Engineer: The surface this nanobody covers lies on a bacterial thioesterase domain-containing protein. It takes in the N-terminal tail, the strand that follows, and neighbouring strands and loops.

The target is: MEKYIFELKMKVRDYECDLQGIVNNANYQHYIEHTRHEFLSSVGVSFAQLHQQGIDPVVARLNMAFKTPLTSGNEFISRLALRKEGIKYVFVQDIYRLPDLKPVIKSTVETVCVVNGRLSDSALFNEIFAPYLNQ

The starting binder is: EVQLVESGGGVVQPGGSLRLSCAASGFPFSHYLMSWVRQAPGKGPEWVSWISINGIVTFYADSVKGRFTISRDNSKNTLYLQMNSLRPEDTALYYCATDIDDDGEFLSSSQGTLVTVSS

Co-folded model of the target and the binder:
């Protein structure tokens, strides 16, 4: 079991579903991206300020396993954990259906920093995220 | 070693109140969703309530909504269940449990405390 550090309750929106009421697989990426943005906001990360300092986080790899599909009207909890692997920050992002907590997706999102146009380790990110990595 | 030790059970009259506590040790409590489960005699377990890691998301079974309140204190590694307006059908063994794995099984659970609601 992952040590989750952040969570959001979300609800399937009508336009995210196909005609059968099943959430299109691409929209799971939107759910987890939104969750990452809310987490970063919650820990005081401003993308505008990072960009002004020449620091640009980018997604290098996404891996997603689809378990139980969400349907129209479902609510879910989007859970997030964070690892550091070399210069990579790996977001572990799992979605569970509410209220039964049935797994919907299991995913990892590997991010890297581009610092002044070069792939680099970010001392600022290391400092900001340190409290969330020592678990 | 993961330990979950509950307290606060006992005998109470209908309409009464009880507060259950679950003291956790041996794991990083604040990173785990926590649950209360009850099992009445001769029945299967019922997922009474759960609470997310920061306490913002909660769930209650329909049978207890409006009467029970789940809460947690991450600084004390303690989970609570406030049970008000108790009814005889609330009589059960109550136990706390951690998060579930991908198969829907609790990673850890306590042994339980008996709540008896009777005149």
């Amino acid at each position: 079991m992952e040590k989750y550090i952040f969570e959001l309750k979300m609800k399937v929106r009508d336009y995210e579903c196909d005609l059968q009421g099943i959430v299109n697989n691409a929209n799971y990426q939107h759910y987890i991206e939104h969750t990452r943005h809310e987490f970063l906001s919650s820990v005081g990360v401003s993308f505008a300020q990072l960009h002004q300092q020449g620091i640009d986080p980018v997604v290098a790899r996404l891996n997603m396993a689809f378990k139980t599909p969400l349907t129209s009207g479902n609510e879910f909890i989007s859970r997030l954990a964070l690892r550091k692997e070399g210069i990579k920050y790996v977001f572990v992002q799992d979605i569970y259906r509410l209220p039964d907590l049935k797994p919907v997706i299991k995913s990892t999102v590997e991010t890297v920093c581009v610092v002044n146009g070069r792939l680099s380790d970010s001392a600022l990110f290391n400092e900001i995220f340190a409290p969330y990595l020592n678990q | 070693e993961v330990q979950l030790v509950e307290s606060g059970g006992g005998v109470v009259q209908p309409g009464g109140s009880l507060r259950l506590s679950c003291a956790a040790s041996g794991f990083p409590f604040s990173h785990y969703l926590m649950s209360w489960v009850r099992q009445a005699p001769g029945k299967g377990p019922e997922w009474v309530s759960w609470i997310s890691i920061n306490g913002i998301v909660t769930f209650y079974a329909d049978s207890v909504k409006g009467r029970f309140t789940i809460s947690r204190d991450n600084s004390k590694n303690t989970l609570y269940l406030q049970m008000n307006s108790l009814r005889p059908e609330d009589t059960a063994l109550y136990y706390c449990a951690t998060d579930i794995d991908d198969d829907g099984e609790f990673l850890s659970s306590s042994q339980g405390t008996l709540v008896t609601v009777s005149s």

Analyst: Numbering is sequential along each chain, with no antibody scheme. Every structure and every shift in binding here is computed rather than measured. Each trial starts from the baseline, the best design so far.

Engineer: Would P28A in CDR1 and N54H in CDR2 make the binder better?

Analyst: Probably, yes, and both enter the baseline. Alanine only grazes target K3, where proline rests against it. Histidine keeps the backbone hydrogen bond to target E7 but loses asparagine's packing there. These contacts don't explain the gain.

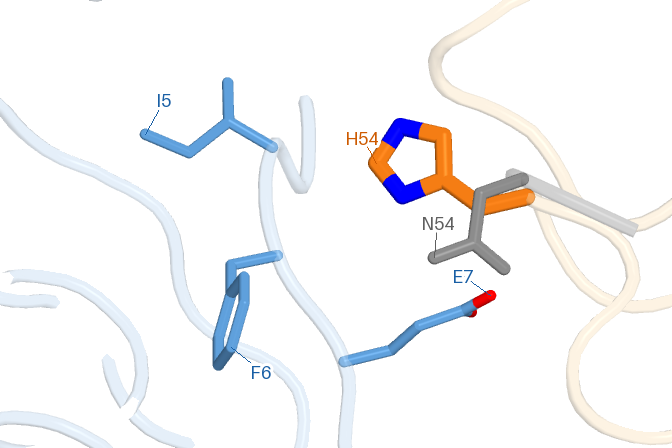
N54H beside target I5, F6 and E7, with the old side chain gray, the new one orange and the target blue. The close-ups each come from a single predicted structure, whose polar contacts are dashed; the text follows the consensus of the predictions, so the two can differ.

Engineer: What do I53R in CDR2 and L107I in CDR3 do to the strength of the complex?

Analyst: They are predicted to weaken it greatly, so the baseline stays. Binder I53 lies against target Y4, I5 and E7, with a backbone hydrogen bond to E7, while binder L107 meets target M1. The variant can't be placed reliably, so its contacts are unknown.

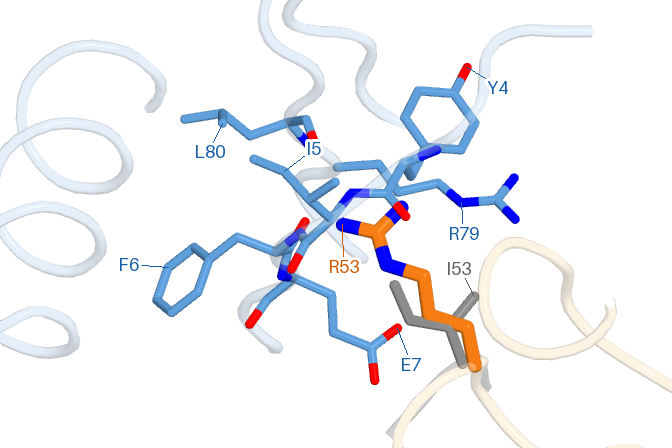
I53R laid onto the baseline pose, near target Y4, I5, E7 and R79.

Engineer: Would I53R and L107I, plus V57I in CDR2, compromise the binder's hold?

Analyst: Yes, likely severely. Binder V57 normally touches target K9 and L98. Enlarging it does not rescue the other two changes, and again no dependable arrangement emerges.

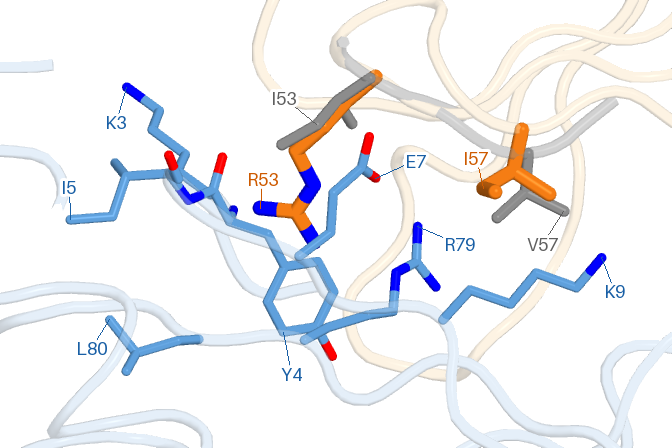
I53R and V57I overlaid on the baseline pose, near target I5, E7 and K9.

Engineer: Will just I53R and V57I let the binder engage more strongly?

Analyst: No, far less strongly in the prediction, with the docking still uncertain. The loss doesn't require L107I, and suspicion falls on I53R, the change these three trials share.

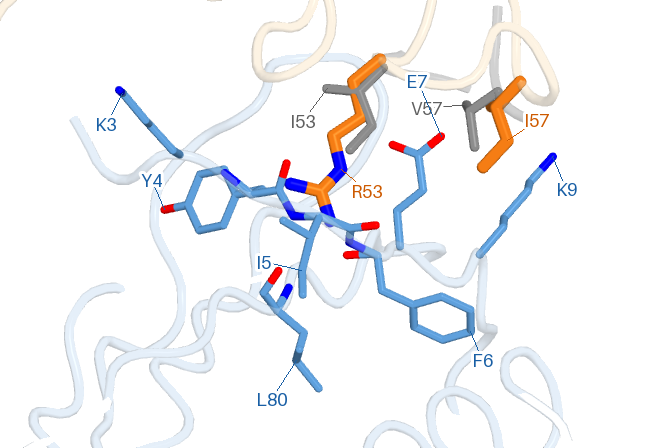
I53R and V57I set on the baseline pose, beside target Y4, E7 and K9.

Engineer: Up, down, or flat: binding after H54N, V57I and, in CDR3, I100V?

Analyst: Up, as modelled, and all three carry forward. Binder I57 keeps target K9 and trades L98 for I77, while binder V100 reaches target Y96 as well as L101. The restored N54 has no stable contact, binder S52 loses its hydrogen bond to target E7, and binder I56 leaves target E7 and L8. Better nonpolar fit may outweigh those losses, though no change is isolated.

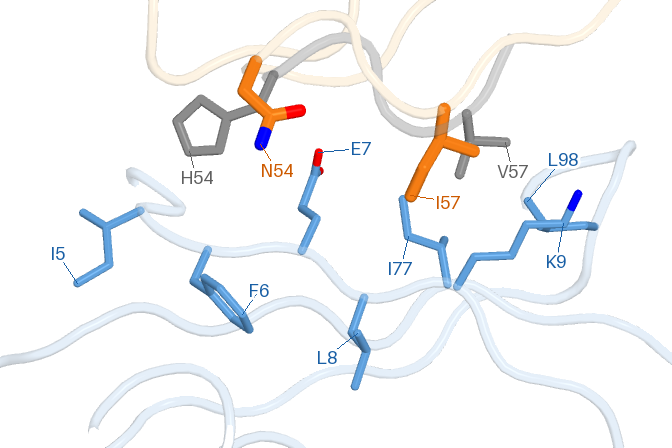
V57I and H54N with target E7, K9, I77 and L98.

Engineer: Would I53R with N54S improve the binder?

Analyst: Probably not; it looks far worse. Arginine keeps the packing on target Y4, I5 and E7 and hydrogen-bonds to the Y4 and I5 backbones, but position 53 loses its backbone bond to E7. Binder S54 and S52 both gain bonds to E7. Perhaps these cannot repay the cost of stripping water from a charged group where isoleucine fits.

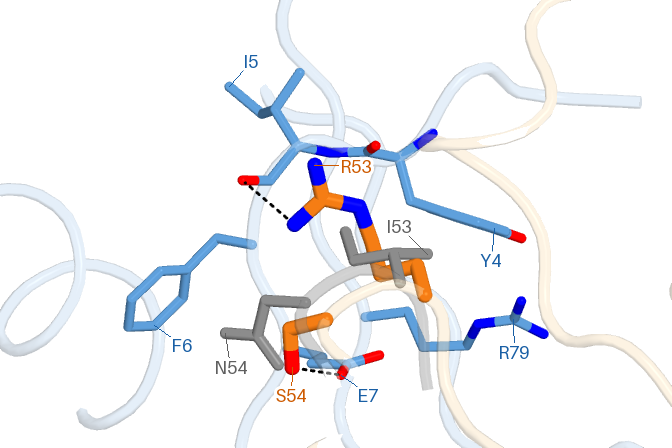
I53R and N54S against target Y4, I5 and E7.

Engineer: What do Y32W, F59V and V100Q do to the complex?

Analyst: They sharply weaken its predicted binding, leaving no trustworthy structure. In the baseline, Y32 in CDR1 covers target M1, F59 just past CDR2 covers target P99, and V100 meets target Y96 and L101. Added bulk, lost coverage or a polar amide in a greasy spot could each be responsible.

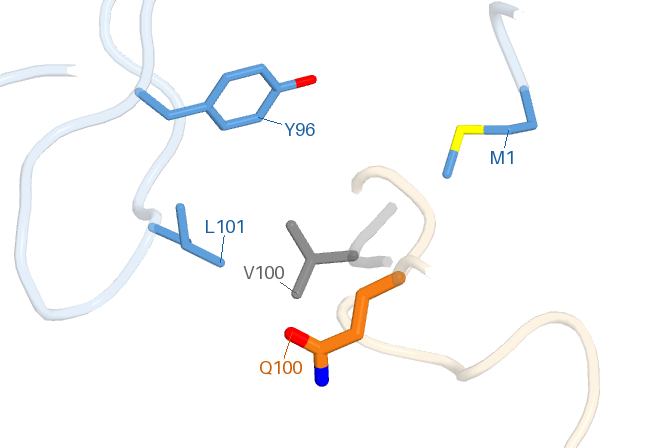
V100Q among target M1, Y96 and L101.

Engineer: Would S30R, Y32H and I53R loosen the hold?

Analyst: Yes, that is likely. Binder position 30 goes from no lasting contact to brushing target Q135, and H32 stays on target M1. R53 bonds to the backbone of target Y4 but loses the packing there and the backbone bond to E7. Binder D99 also leaves M1. New contacts from binder S52 to target E7 and binder D102 to target K106 apparently don't compensate.

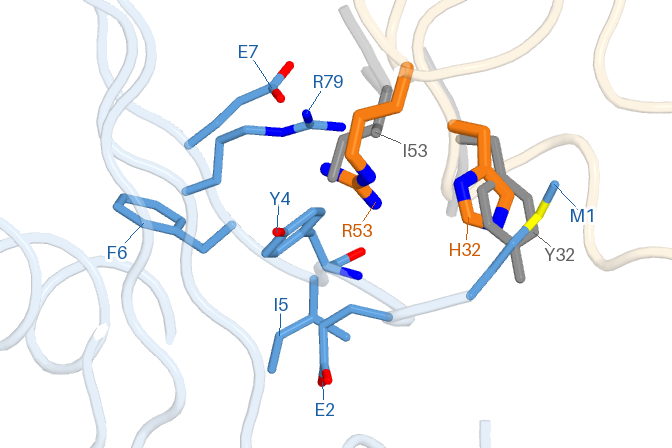
I53R and Y32H with target M1, Y4, I5 and E7.

Engineer: Will Y32R, L33I and D99Q give stronger engagement?

Analyst: No, much weaker engagement is expected, and the binder's position is unresolved. Baseline D99, in CDR3, touches target M1 and forms a salt bridge with target R79, which neutral glutamine cannot reproduce. That is a plausible cause, but the changes also alter binder Y32 on M1 and binder L33 on target L101.

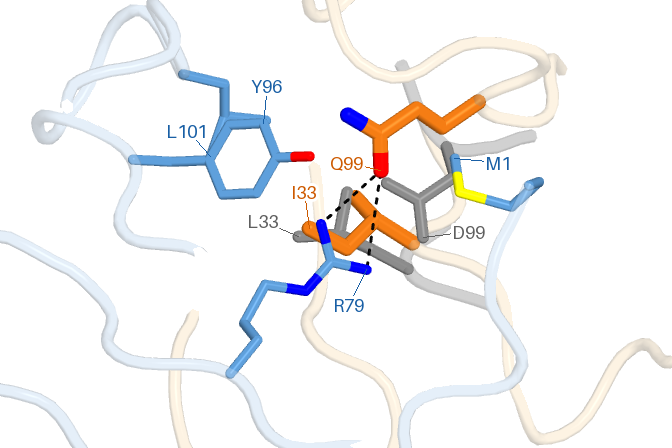
D99Q and L33I near target M1, R79 and L101.

Engineer: Is binding up, down, or flat after H31G, F59G and D102E?

Analyst: Far down, by prediction, with no credible pose. Binder H31 lies on target K3 and hydrogen-bonds to the Y4 backbone. Glycines remove that side chain and the ring over target P99. Glutamate keeps the charge of binder D102, but its length may not suit the salt bridge to target K106.

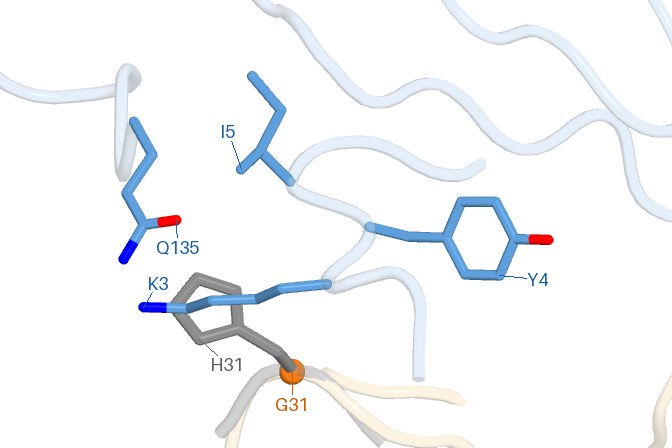
H31G beside target K3, Y4 and I5.

Engineer: Would A28M and Y32F make a better binder?

Analyst: Probably not; it looks worse. Methionine sits against target K3 and Q135, where alanine only skims K3, and phenylalanine stays on target M1. Elsewhere, binder V100 loses target L101. That loss or the missing tyrosine hydroxyl may matter more than the added contact.

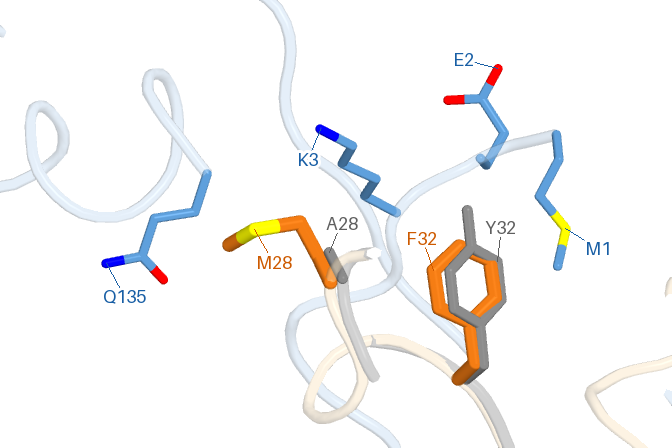
Y32F and A28M with target M1, K3 and Q135.

Engineer: How do H31I, Y32H and D99Q affect the strength of the complex?

Analyst: The computed strength falls steeply, and the new contacts can't be read. Isoleucine cannot make histidine's side-chain bond to target Y4, and glutamine removes the charge facing target R79. Either could hurt, whatever H32 does at target M1.

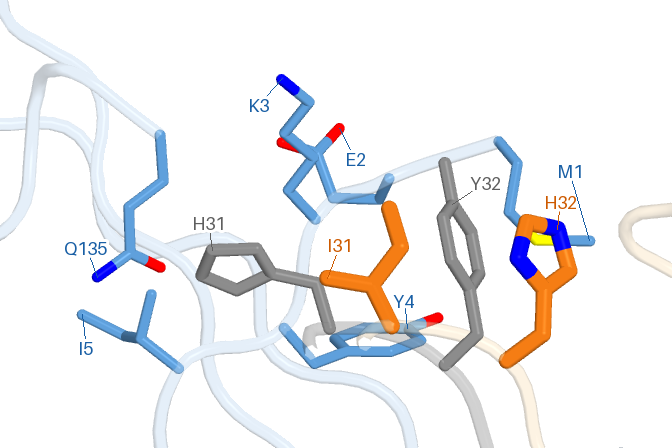
H31I and Y32H near target M1, K3 and Y4.

Engineer: Would Y32Q, I53R and D99Y compromise the grip?

Analyst: Yes, probably badly, and no reliable placement appears. The binder gives up a ring on target M1, a nonpolar side chain on the first strand and the acid paired with target R79, so the blame can't be divided.

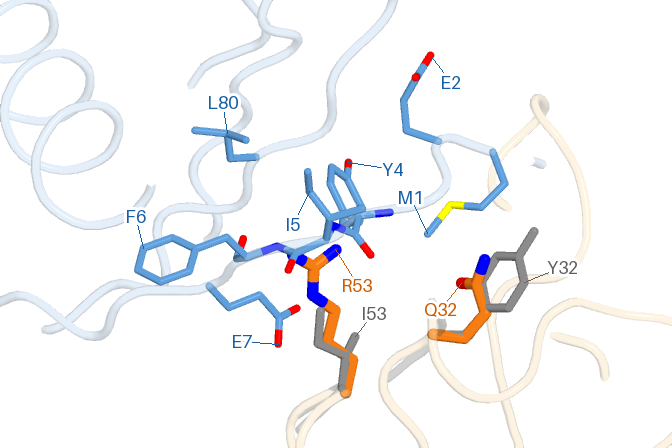
I53R and Y32Q superimposed on the baseline pose, near target M1, I5 and E7.

Engineer: Will Y32I, W50Y and I57H let it engage more strongly?

Analyst: No, far less strongly as modelled, and the pose moves. At the edge of CDR2, Y50 keeps tryptophan's contacts with target P99 and L101, including the bond to the P99 backbone, but loses L98. H57 keeps target K9 and swaps I77 for E7. I32 still meets target M1, while binder V100 loses L101. Thinner coverage of the nonpolar patch may be the cause.

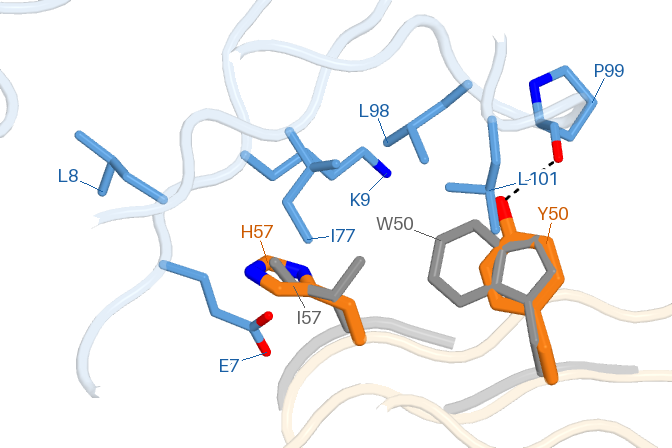
W50Y and I57H with target K9, I77, L98, P99 and L101.

Engineer: Up, down, or flat after I53E, F59E and D102Y?

Analyst: Predicted binding is far down, with no settled pose. Acids replace the hydrophobic side chains facing target I5 and P99, and E53 might also repel target E7. Tyrosine at 102 cannot form the salt bridge to target K106.

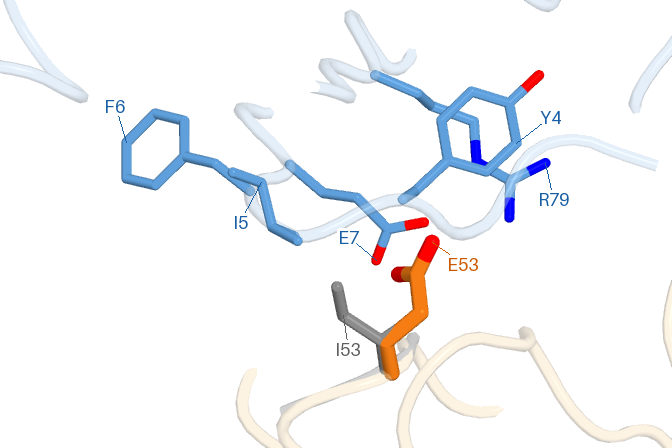
I53E laid onto the baseline pose, beside target Y4, I5 and E7.

Engineer: Would Y32P, D99N and L107I make the binder better?

Analyst: Probably not; it looks far worse, and its docking is unclear. All three original residues touch target M1. Proline may distort CDR1, and asparagine, though close to aspartate in size, lacks the charge for target R79.

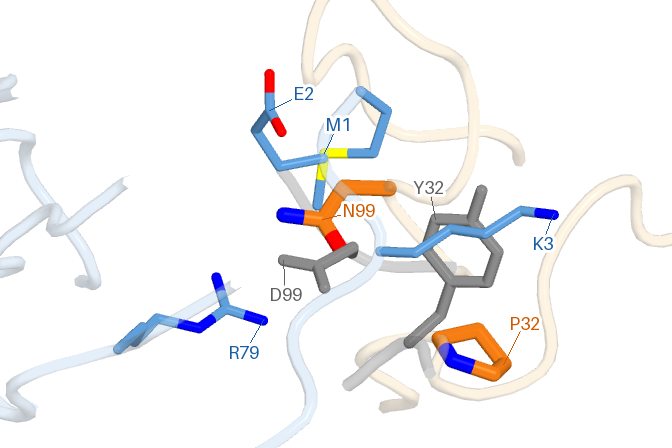
D99N and Y32P placed on the baseline pose, near target M1 and R79.

Engineer: What do Y32H, D103E and L107I do to the strength of the complex?

Analyst: They are predicted to strengthen it, and all join the baseline. H32 and I107 both stay on target M1. In CDR3, E103 just reaches target P103, where aspartate has no regular contact, and binder D102 gains packing against its salt-bridge partner, target K106. No single change earns the credit, but the earlier losses involving Y32H or L107I may well come from their companions.

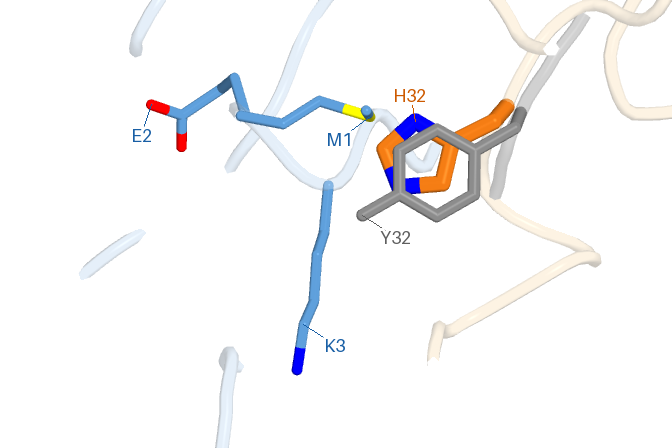
Y32H beside target M1, E2 and K3.

Engineer: Would A28E and G104M compromise the hold?

Analyst: Yes, likely by a lot, so neither is kept. In this baseline, A28 rests on target K3, and G104 in CDR3 skims target L101 and P103. Glutamate might seem to suit a lysine, yet the variant has no convincing pose. Methionine may crowd the interface or disturb a turn that needs glycine, but the two changes aren't separated.

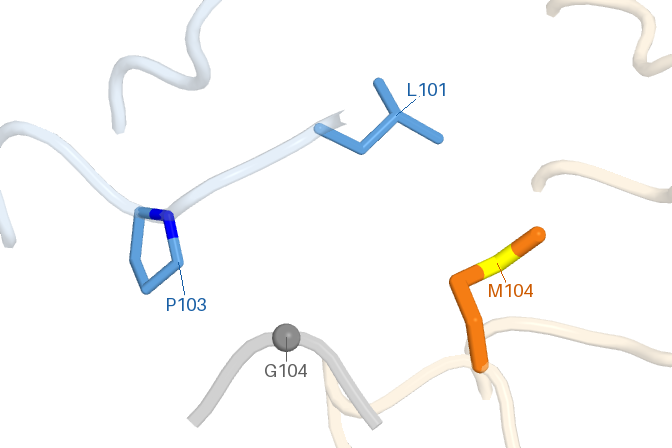
G104M overlaid on the baseline pose, near target L101 and P103.

Engineer: Which design comes out best overall?

Analyst: The one carrying P28A, Y32H, V57I, I100V, D103E and L107I. It is predicted to bind far better than the start, with a confidently modelled interface.

Its sequence is: EVQLVESGGGVVQPGGSLRLSCAASGFAFSHHLMSWVRQAPGKGPEWVSWISINGIITFYADSVKGRFTISRDNSKNTLYLQMNSLRPEDTALYYCATDVDDEGEFISSSQGTLVTVSS

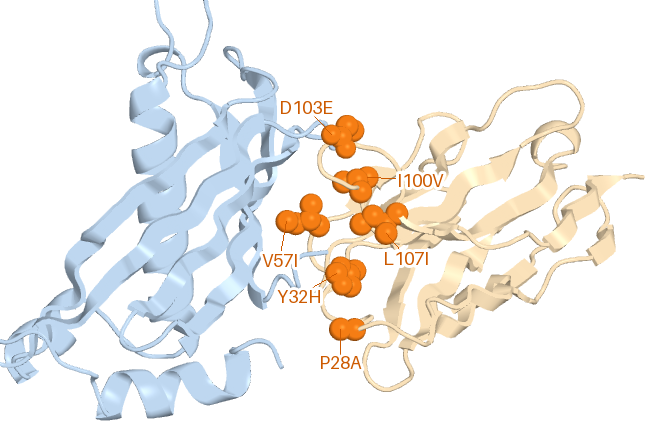
The final complex, with the target pale blue, the binder pale orange and side chains that differ from the start as orange spheres.

Engineer: So what does this target want from a binder?

Analyst: The predictions favor nonpolar and aromatic cover over target Y96, L98, P99 and L101, supplied by binder L33, W47, W50, F59 and V100. Along the first strand they favor branched hydrophobic residues: I53 against target Y4 through E7, and I57 against target K9 and I77. At the N-terminus, a small A28 and a hydrogen-bonding H31 meet target K3, with H31 bonding to Y4, while H32 and I107 cover target M1. Binder aspartates 99 and 102 pair with target R79 and K106.

They disfavor variants that put a charge at 53, even with extra hydrogen bonds, remove the acid at 99, replace H31 or D102, or shrink the aromatics at 50 and 59. Those changes always come with others, so the warnings are inferences, best supported at 53 and 99.